# Substitutions in a helical minibinder against an Anastrepha apolipoprotein D-like protein

The binder covered the face of a β-sheet and adjoining loops on an apolipoprotein D-like protein from Anastrepha. This surface combined a hydrophobic patch with several arginine and lysine side chains. All structures and changes in binding were predicted computationally, and none was measured in the laboratory.

Target sequence: MQKTILSIIALTLFGLANAQINSGGACPNPPVQSDFNFSSYSGTWHEYAKYPASFEGNSKCVTVVFSPENLSEVYILKRMVNPSTGKSKIIVGEGKEISNSKFMVTYKDPKIPTSYWILSTDYENYAIIYTCEPASGNTHNTYVWILTRSRRPSAAAVMNAGKFLSSNGISLAPLTITDQSNCRD

Starting binder, 88 residues: MEEKKEKLKKEIDELIDEIERLLEKIFERRNRKNGKPIGKHLLEFAKLLANFFDDIDDEVDNEDVDEDDLEEMIEILEAIEEFVKKLL

Modelled complex:
């Protein structure tokens, strides 16, 4: 009886934690944004939704700024707020485009995945970011972000991002919406 | 304990002052250019950092802040400073 109660409590707590999306086999190779224009992509994006990412947890007010350093390198600043404490954190990354729409981004924390693929963007409203990294046992972890220029994007921007994902076999089910309310601007 | 916290808070203030000074220097150098997008996006960087510095100021004034929080802030600020120096 006590073991059953602990199991129920553990399942409830475990159900609140967002686990990484892990799948068998090698990382897939989805199509990426053609003829990528980094100048048009640069600047401020807000996180609208994401697959679970342990290094972000349930952070709110997630904002990313991309700025080119030179022709081939980019600086990334990502600001996050812990909703329980109100504490803010920034992570800093250096990125390099290794091929069209595919970047390798290095953060000080080595646990943060380094691949950064821009699958689709209209530059003015939405962007879809995809990261896949090999995991143990011939498996891989998949990360997906929907970024938007506005903290409160139009229904059309969200719909366009969702249509791209479903049309390319990338599930919408693991997406959680990021809280962009009451944010310091 | 309180002495260490005050030392860490002073170090945080000094790091923020240095980062702001570096940003001012970078903006001065880049204002001599024709105002290309790099300058515009660097302004967005500076705005995001300013919001973070305001968050740090709020946390440093919180009596519940502990040494681990302050040390984490210093690590983040040191990474930011290293980053900003590369923009010079």
């Amino acid at each position: 009886m006590q073991k059953t109660i602990l199991s129920i409590i553990a399942l409830t707590l475990f159900g609140l934690a967002n686990a990484q999306i892990n799948s068998g086999g090698a990382c897939p190779n989805p199509p990426v944004q053609s003829d990528f224009n980094f100048s048009s992509y640069s600047g401020t994006w807000h996180e609208y939704a994401k697959y679970p990412a342990s290094f972000e947890g349930n952070s709110k007010c997630v904002t990313v700024v991309f700025s080119p350093e030179n022709l081939s390198e980019v600086y990334i600043l990502k600001r996050m707020v812990n909703p329980s404490t109100g504490k803010s954190k920034i992570i800093v990354g250096e990125g390099k485009e290794i091929s069209n729409s595919k970047f390798m981004v290095t953060y000080k924390d080595p646990k943060i995945p380094t691949s950064y693929w821009i699958l689709s963007t209209d530059y003015e409203n939405y962007a879809i970011i995809y990261t896949c990294e090999p995991a143990s046992g011939n498996t891989h972890n998949t990360y997906v972000w929907i970024l938007t220029r506005s903290r409160r994007p139009s229904a059309a921007a969200v719909m366009n991002a969702g249509k791209f994902l479903s049309s390319n076999g990338i599930s919408l089910a693991p997406l959680t919406i990021t809280d962009q309310s009451n944010c310091r601007d | 304990m309180e002495e260490k916290k005050e030392k860490l808070k002073k170090e945080i203030d000094e790091l923020i002052d240095e980062i702001e000074r570096l940003l001012e220097k970078i903006f001065e150098r880049r204002n001599r250019k024709n105002g290309k997008p790099i300058g515009k996006h660097l302004l967005e960087f500076a705005k995001l950092l300013a919001n973070f510095f305001d968050d740090i100021d709020d946390e440093v004034d919180n009596e519940d802040v502990d040494e681990d929080d302050l040390e984490e802030m210093i690590e983040i600020l040191e990474a930011i400073e290293e980053f900003v120096k590369k923009l010079l």

The binder met the target through its second and third helices. Each design was built from and compared with the reference, the best binder up to that point. Residues belong to the binder unless marked as the target's.

## Design 1: F to I at position 45, L to G at 48, N to D at 51

In helix 2, F45 lay against target V65, S67, Y75 and L77, L48 against target T63, V65, L77 and R79, and N51 against target R184 and D185. The modelled interface deteriorated, so the starting binder remained the reference. I45 retained only target V65 and L77, and G48 made almost no contact. D51 formed a salt bridge with target R79, but D54 and D58 lost theirs with target R184. Removing the side chain at 48 plausibly left a gap, although no substitution was isolated.

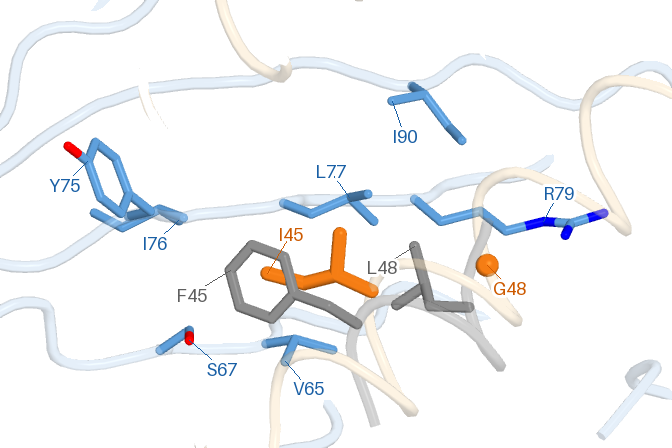
Positions 45 (F to I) and 48 (L to G) near target V65, L77 and R79, with old side chains gray, new ones orange and target residues blue. These views use one predicted model apiece and draw its polar contacts as dashes; the discussion ignores those that don't recur across predictions.

## Design 2: L to R at position 42, E to L at 59, I to W at 80

L42 grazed target S67, E59 touched target K87, and I80, in helix 3, rested on target I90. Predicted binding was much weaker, and the reference stood. The binder could not be placed reliably, leaving the cause uncertain, though tryptophan may have been too bulky beside target I90.

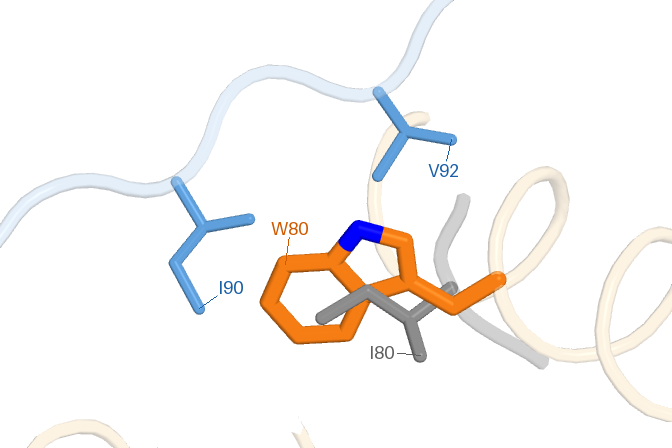
I to W at position 80, with target I90 and V92.

## Design 3: P to E at position 37, L to V at 48, L to Y at 49

P37 had no stable contact, whereas L48 and L49 both covered target L77. The modelled interaction got far weaker, and the substitutions were dropped. No dependable binding geometry emerged. Shortening one leucine while enlarging its neighbor may have spoiled the fit over the hydrophobic patch.

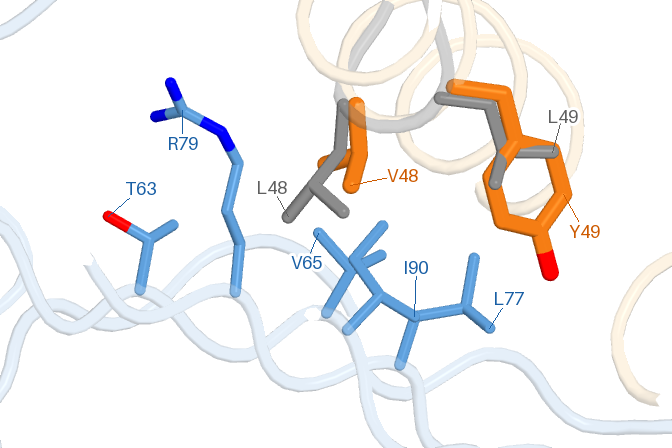
Positions 48 (L to V) and 49 (L to Y), overlaid on the earlier pose, near target V65, L77 and R79.

## Design 4: H to T at position 41, F to W at 52, E to N at 59, F to S at 83

H41 contacted target S42, G43 and S67, and E59 target K87. F52 lay along target S88, K89 and I90, and F83 covered target Y75, L77 and V92. The modelled interface deteriorated sharply, leaving the reference unchanged. The binder's placement was uncertain. Serine could hardly replace the hydrophobic surface of F83, but any of these substitutions might have contributed.

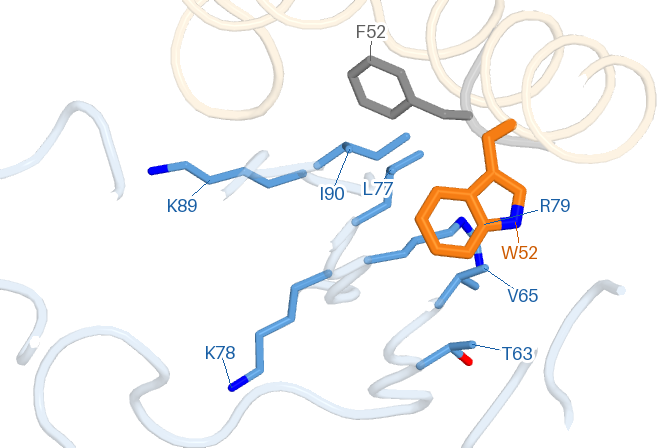
F to W at position 52, with target L77, R79, K89 and I90.

## Design 5: I to L at position 38, E to A at 44, D to K at 58, D to E at 69

I38 had no lasting contact, and E44 hydrogen-bonded to target T44. D58 and D69 formed salt bridges with target R184 and K87, respectively. Predicted binding was weaker, and the design was set aside. The binder shifted, with L38 reaching target Y75 while A44, K58 and E69 had no steady partners. F45 also left target V65 and S67. The lost polar contacts had probably helped hold the helices in register.

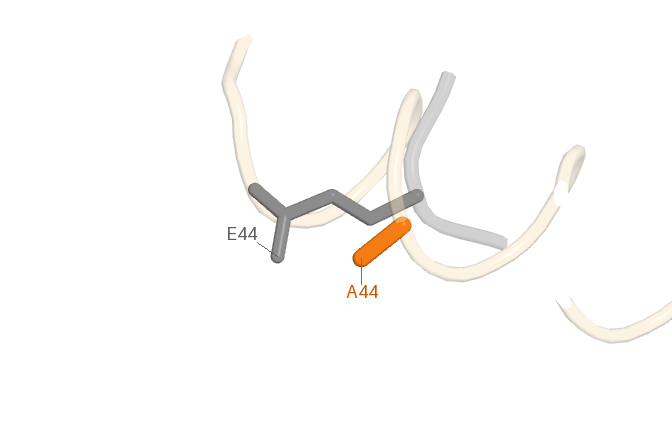
E to A at position 44, with the old binder overlaid on the new pose and no target residue near enough to draw.

## Design 6: D to R at position 54

D54, in helix 2, formed a salt bridge with target R184. With this substitution alone, the modelled interaction got weaker, and the reference was kept. No reliable pose was obtained. Exchanging an attractive pair for two positive charges was the likely cost in this background.

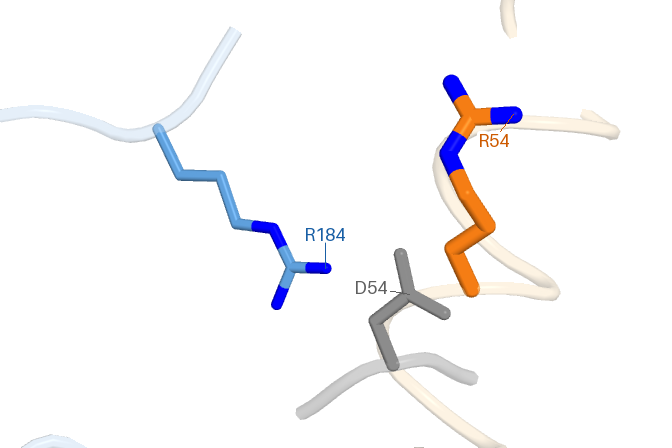
D to R at position 54, with target R184.

## Design 7: E to A at position 44, F to W at 45, L to R at 49, A to M at 79

E44 bonded to target T44, F45 and L49 shared target L77, and A79, in helix 3, brushed target K108. The modelled interface deteriorated greatly, so none was retained. Although the complex was too uncertain to interpret, arginine at 49 would have brought a charge onto a hydrophobic surface, and alanine at 44 could not supply glutamate's hydrogen bonds.

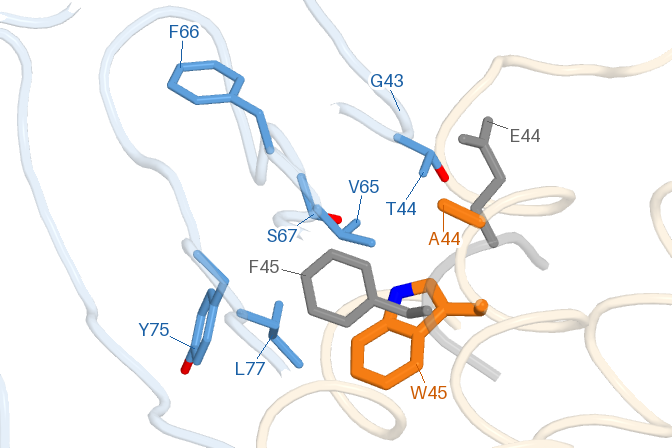
Positions 45 (F to W) and 44 (E to A), with target T44, V65, Y75 and L77.

## Design 8: P to L at position 37, A to D at 79, L to F at 87

P37 lay away from the interface, A79 only skimmed target K108, and L87, near the end of helix 3, touched target Y75. The modelled interface improved, and this design became the reference. D79 formed a salt bridge with target K108, and F87 contacted target E69 and Y75. L37 made no steady contact, while F45 lost target S67 and Y75. The new charge pair and the larger aromatic surface were both plausible contributors, but were not tested separately.

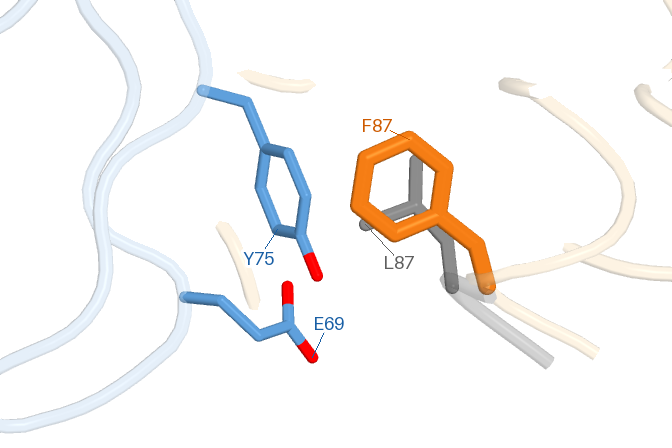
L to F at position 87, with target E69 and Y75.

## Design 9: L to E at position 48

L48 lay on target T63, V65 and L77 and against the positively charged target R79. Predicted binding was stronger, and the substitution was carried forward. E48 kept the contacts with target T63, V65 and L77 and formed a salt bridge with target R79, which N51 now also touched. Glutamate apparently suited this boundary: its methylene groups covered the sheet while its carboxylate met the arginine. Neither glycine nor valine, tried earlier, could do both.

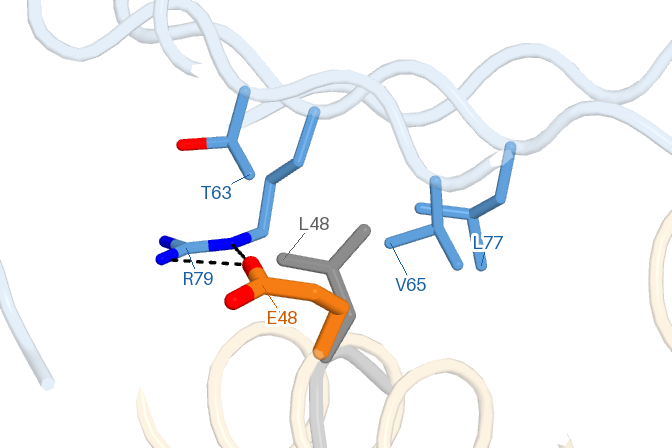
L to E at position 48, with target T63, V65, L77 and R79.

## Design 10: F to L at position 45, L to P at 49, N to D at 51

F45 and L49 rested on target L77, and N51 on target R79, R184 and D185. The modelled interaction got much weaker, and design 9 remained the reference. No trustworthy pose was found. Proline lacks a backbone amide hydrogen and may have distorted helix 2 in the middle of the interface.

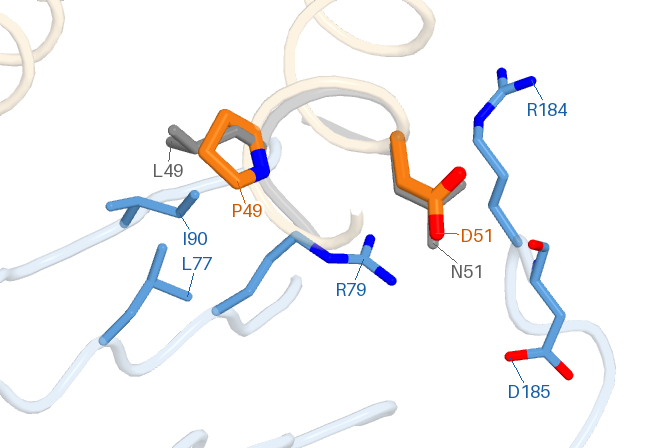
Positions 51 (N to D) and 49 (L to P), overlaid on the earlier pose, with target L77, R79, R184 and D185.

## Design 11: K to R at position 47

K47, in helix 2, made only glancing contact with target D185. Predicted binding was essentially unchanged, and lysine was kept. R47 just reached target T44, suggesting that this position was too peripheral for a conservative exchange to matter.

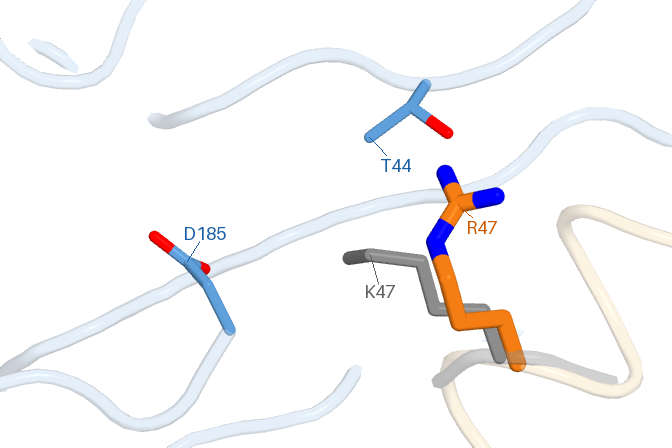
K to R at position 47, with target T44 and D185.

## Design 12: I to M at position 38, F to E at 52, D to V at 55, F to L at 87

I38 had no regular partner, F52 covered target S88, K89 and I90, and F87 touched target Y75. D55 formed salt bridges with target R79 and R184 and a hydrogen bond with target S88. The modelled interface deteriorated markedly, and the design was discarded. E52 took over the bonds to target R79 and S88, V55 merely leaned on target R184, M38 reached target P68, and L87 stayed on target Y75. E48 lost target T63 and V65. New salt bridges, including one from E82 to target K108, apparently did not compensate for the lost aromatic packing and D55 bonds.

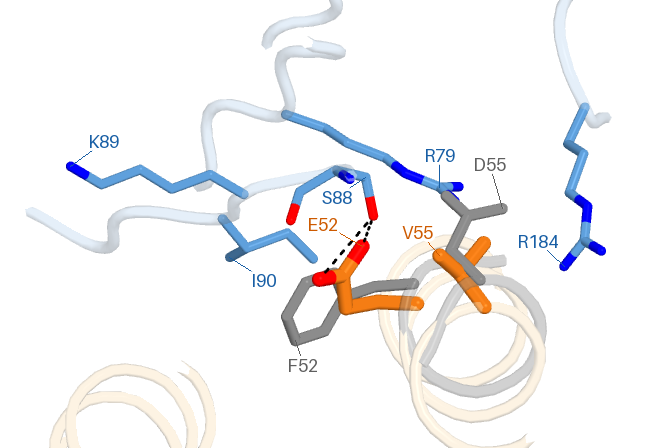
Positions 52 (F to E) and 55 (D to V), with target R79, S88, I90 and R184.

## Design 13: K to R at position 40, F to I at 45, N to I at 51, I to Q at 76

K40 had no persistent contact, F45 touched target L77, and N51 lay against target R79, R184 and D185. In helix 3, I76 contacted target K89 and I90. The modelled interaction got stronger, making this the new reference. Q76 hydrogen-bonded to the backbone of target I90, I45 contacted target V65 and S67, I51 kept the asparagine's partners, and R40 remained free. F83 gained contact with target I76 and L77. Meanwhile, D54 drew away from target R184, D55 lost its bridge to target R79, and E48 left target V65. The backbone bond and repacking may have outweighed these losses, though no single substitution could be credited. I45 had also appeared in design 1, so it did not guarantee a gain.

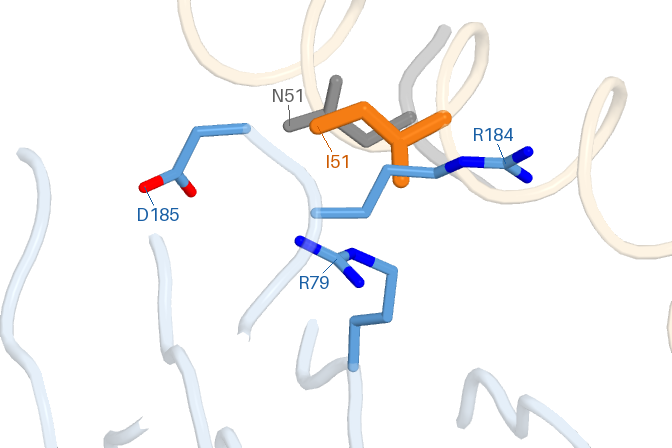
N to I at position 51, with target R79, R184 and D185.

## Design 14: L to V at position 22, D to R at 54, E to D at 59

L22, in helix 1, was outside the interface, and D54 now scarcely reached target R184. E59 touched target K87 and hydrogen-bonded to the backbone of target S88. The modelled interface neither improved nor deteriorated appreciably, and the reference stood. V22 made no contact, D59 only grazed its predecessor's partners, and R54 lay against target R184 despite their like charges. Unlike in design 6, there was no salt bridge at 54 to lose, which may explain the tolerance.

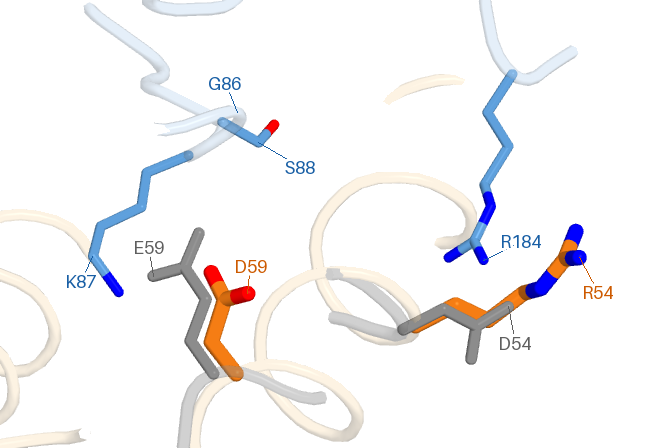
Positions 59 (E to D) and 54 (D to R), with target K87, S88 and R184.

## Design 15: D to E at position 58

D58, in helix 2, was paired with target R184. Predicted binding stayed about the same, and aspartate was retained. E58 formed the same salt bridge, suggesting that either side-chain length could deliver the charge.

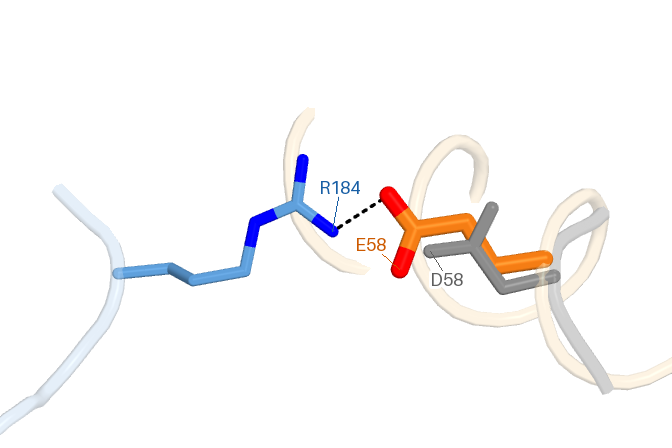
D to E at position 58, with target R184.

## The final binder and the target's preferences

Design 13 was the best overall, carrying its own substitutions and those of designs 8 and 9. Its modelled interface was confidently predicted and far stronger than the starting one.

Final binder: MEEKKEKLKKEIDELIDEIERLLEKIFERRNRKNGKLIGRHLLEIAKELAIFFDDIDDEVDNEDVDEDDLEEMIEQLEDIEEFVKKFL

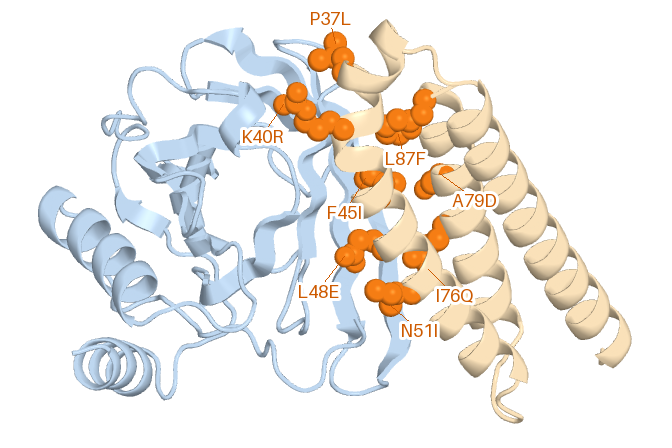
The final complex, with the target pale blue, the binder pale orange and side chains that differ from the start as orange spheres.

The predictions favored a hydrophobic center, with I45, L49, F52, I80, F83 and F87 covering target V65, Y75, L77, I90 and V92. Around it, they favored acidic side chains facing the target's basic ones: E48 for target R79, D55 and either acid at 58 for target R184, D69 for target K87, and D79 for target K108. Of these, only E48 was isolated as a gain. H41, E44 and Q76 supplied hydrogen bonds to target S42, T44 and I90, respectively, while I51 lay against the target's arginines and K86 paired with target E94.

The predictions disfavored reversing a charge engaged in a salt bridge. Designs with glycine or valine at 48, a replacement for L49, F52 or F83, alanine at 44, aspartate at 51, or tryptophan in the center also had weaker predicted binding, although each carried other substitutions that may have shared the cost.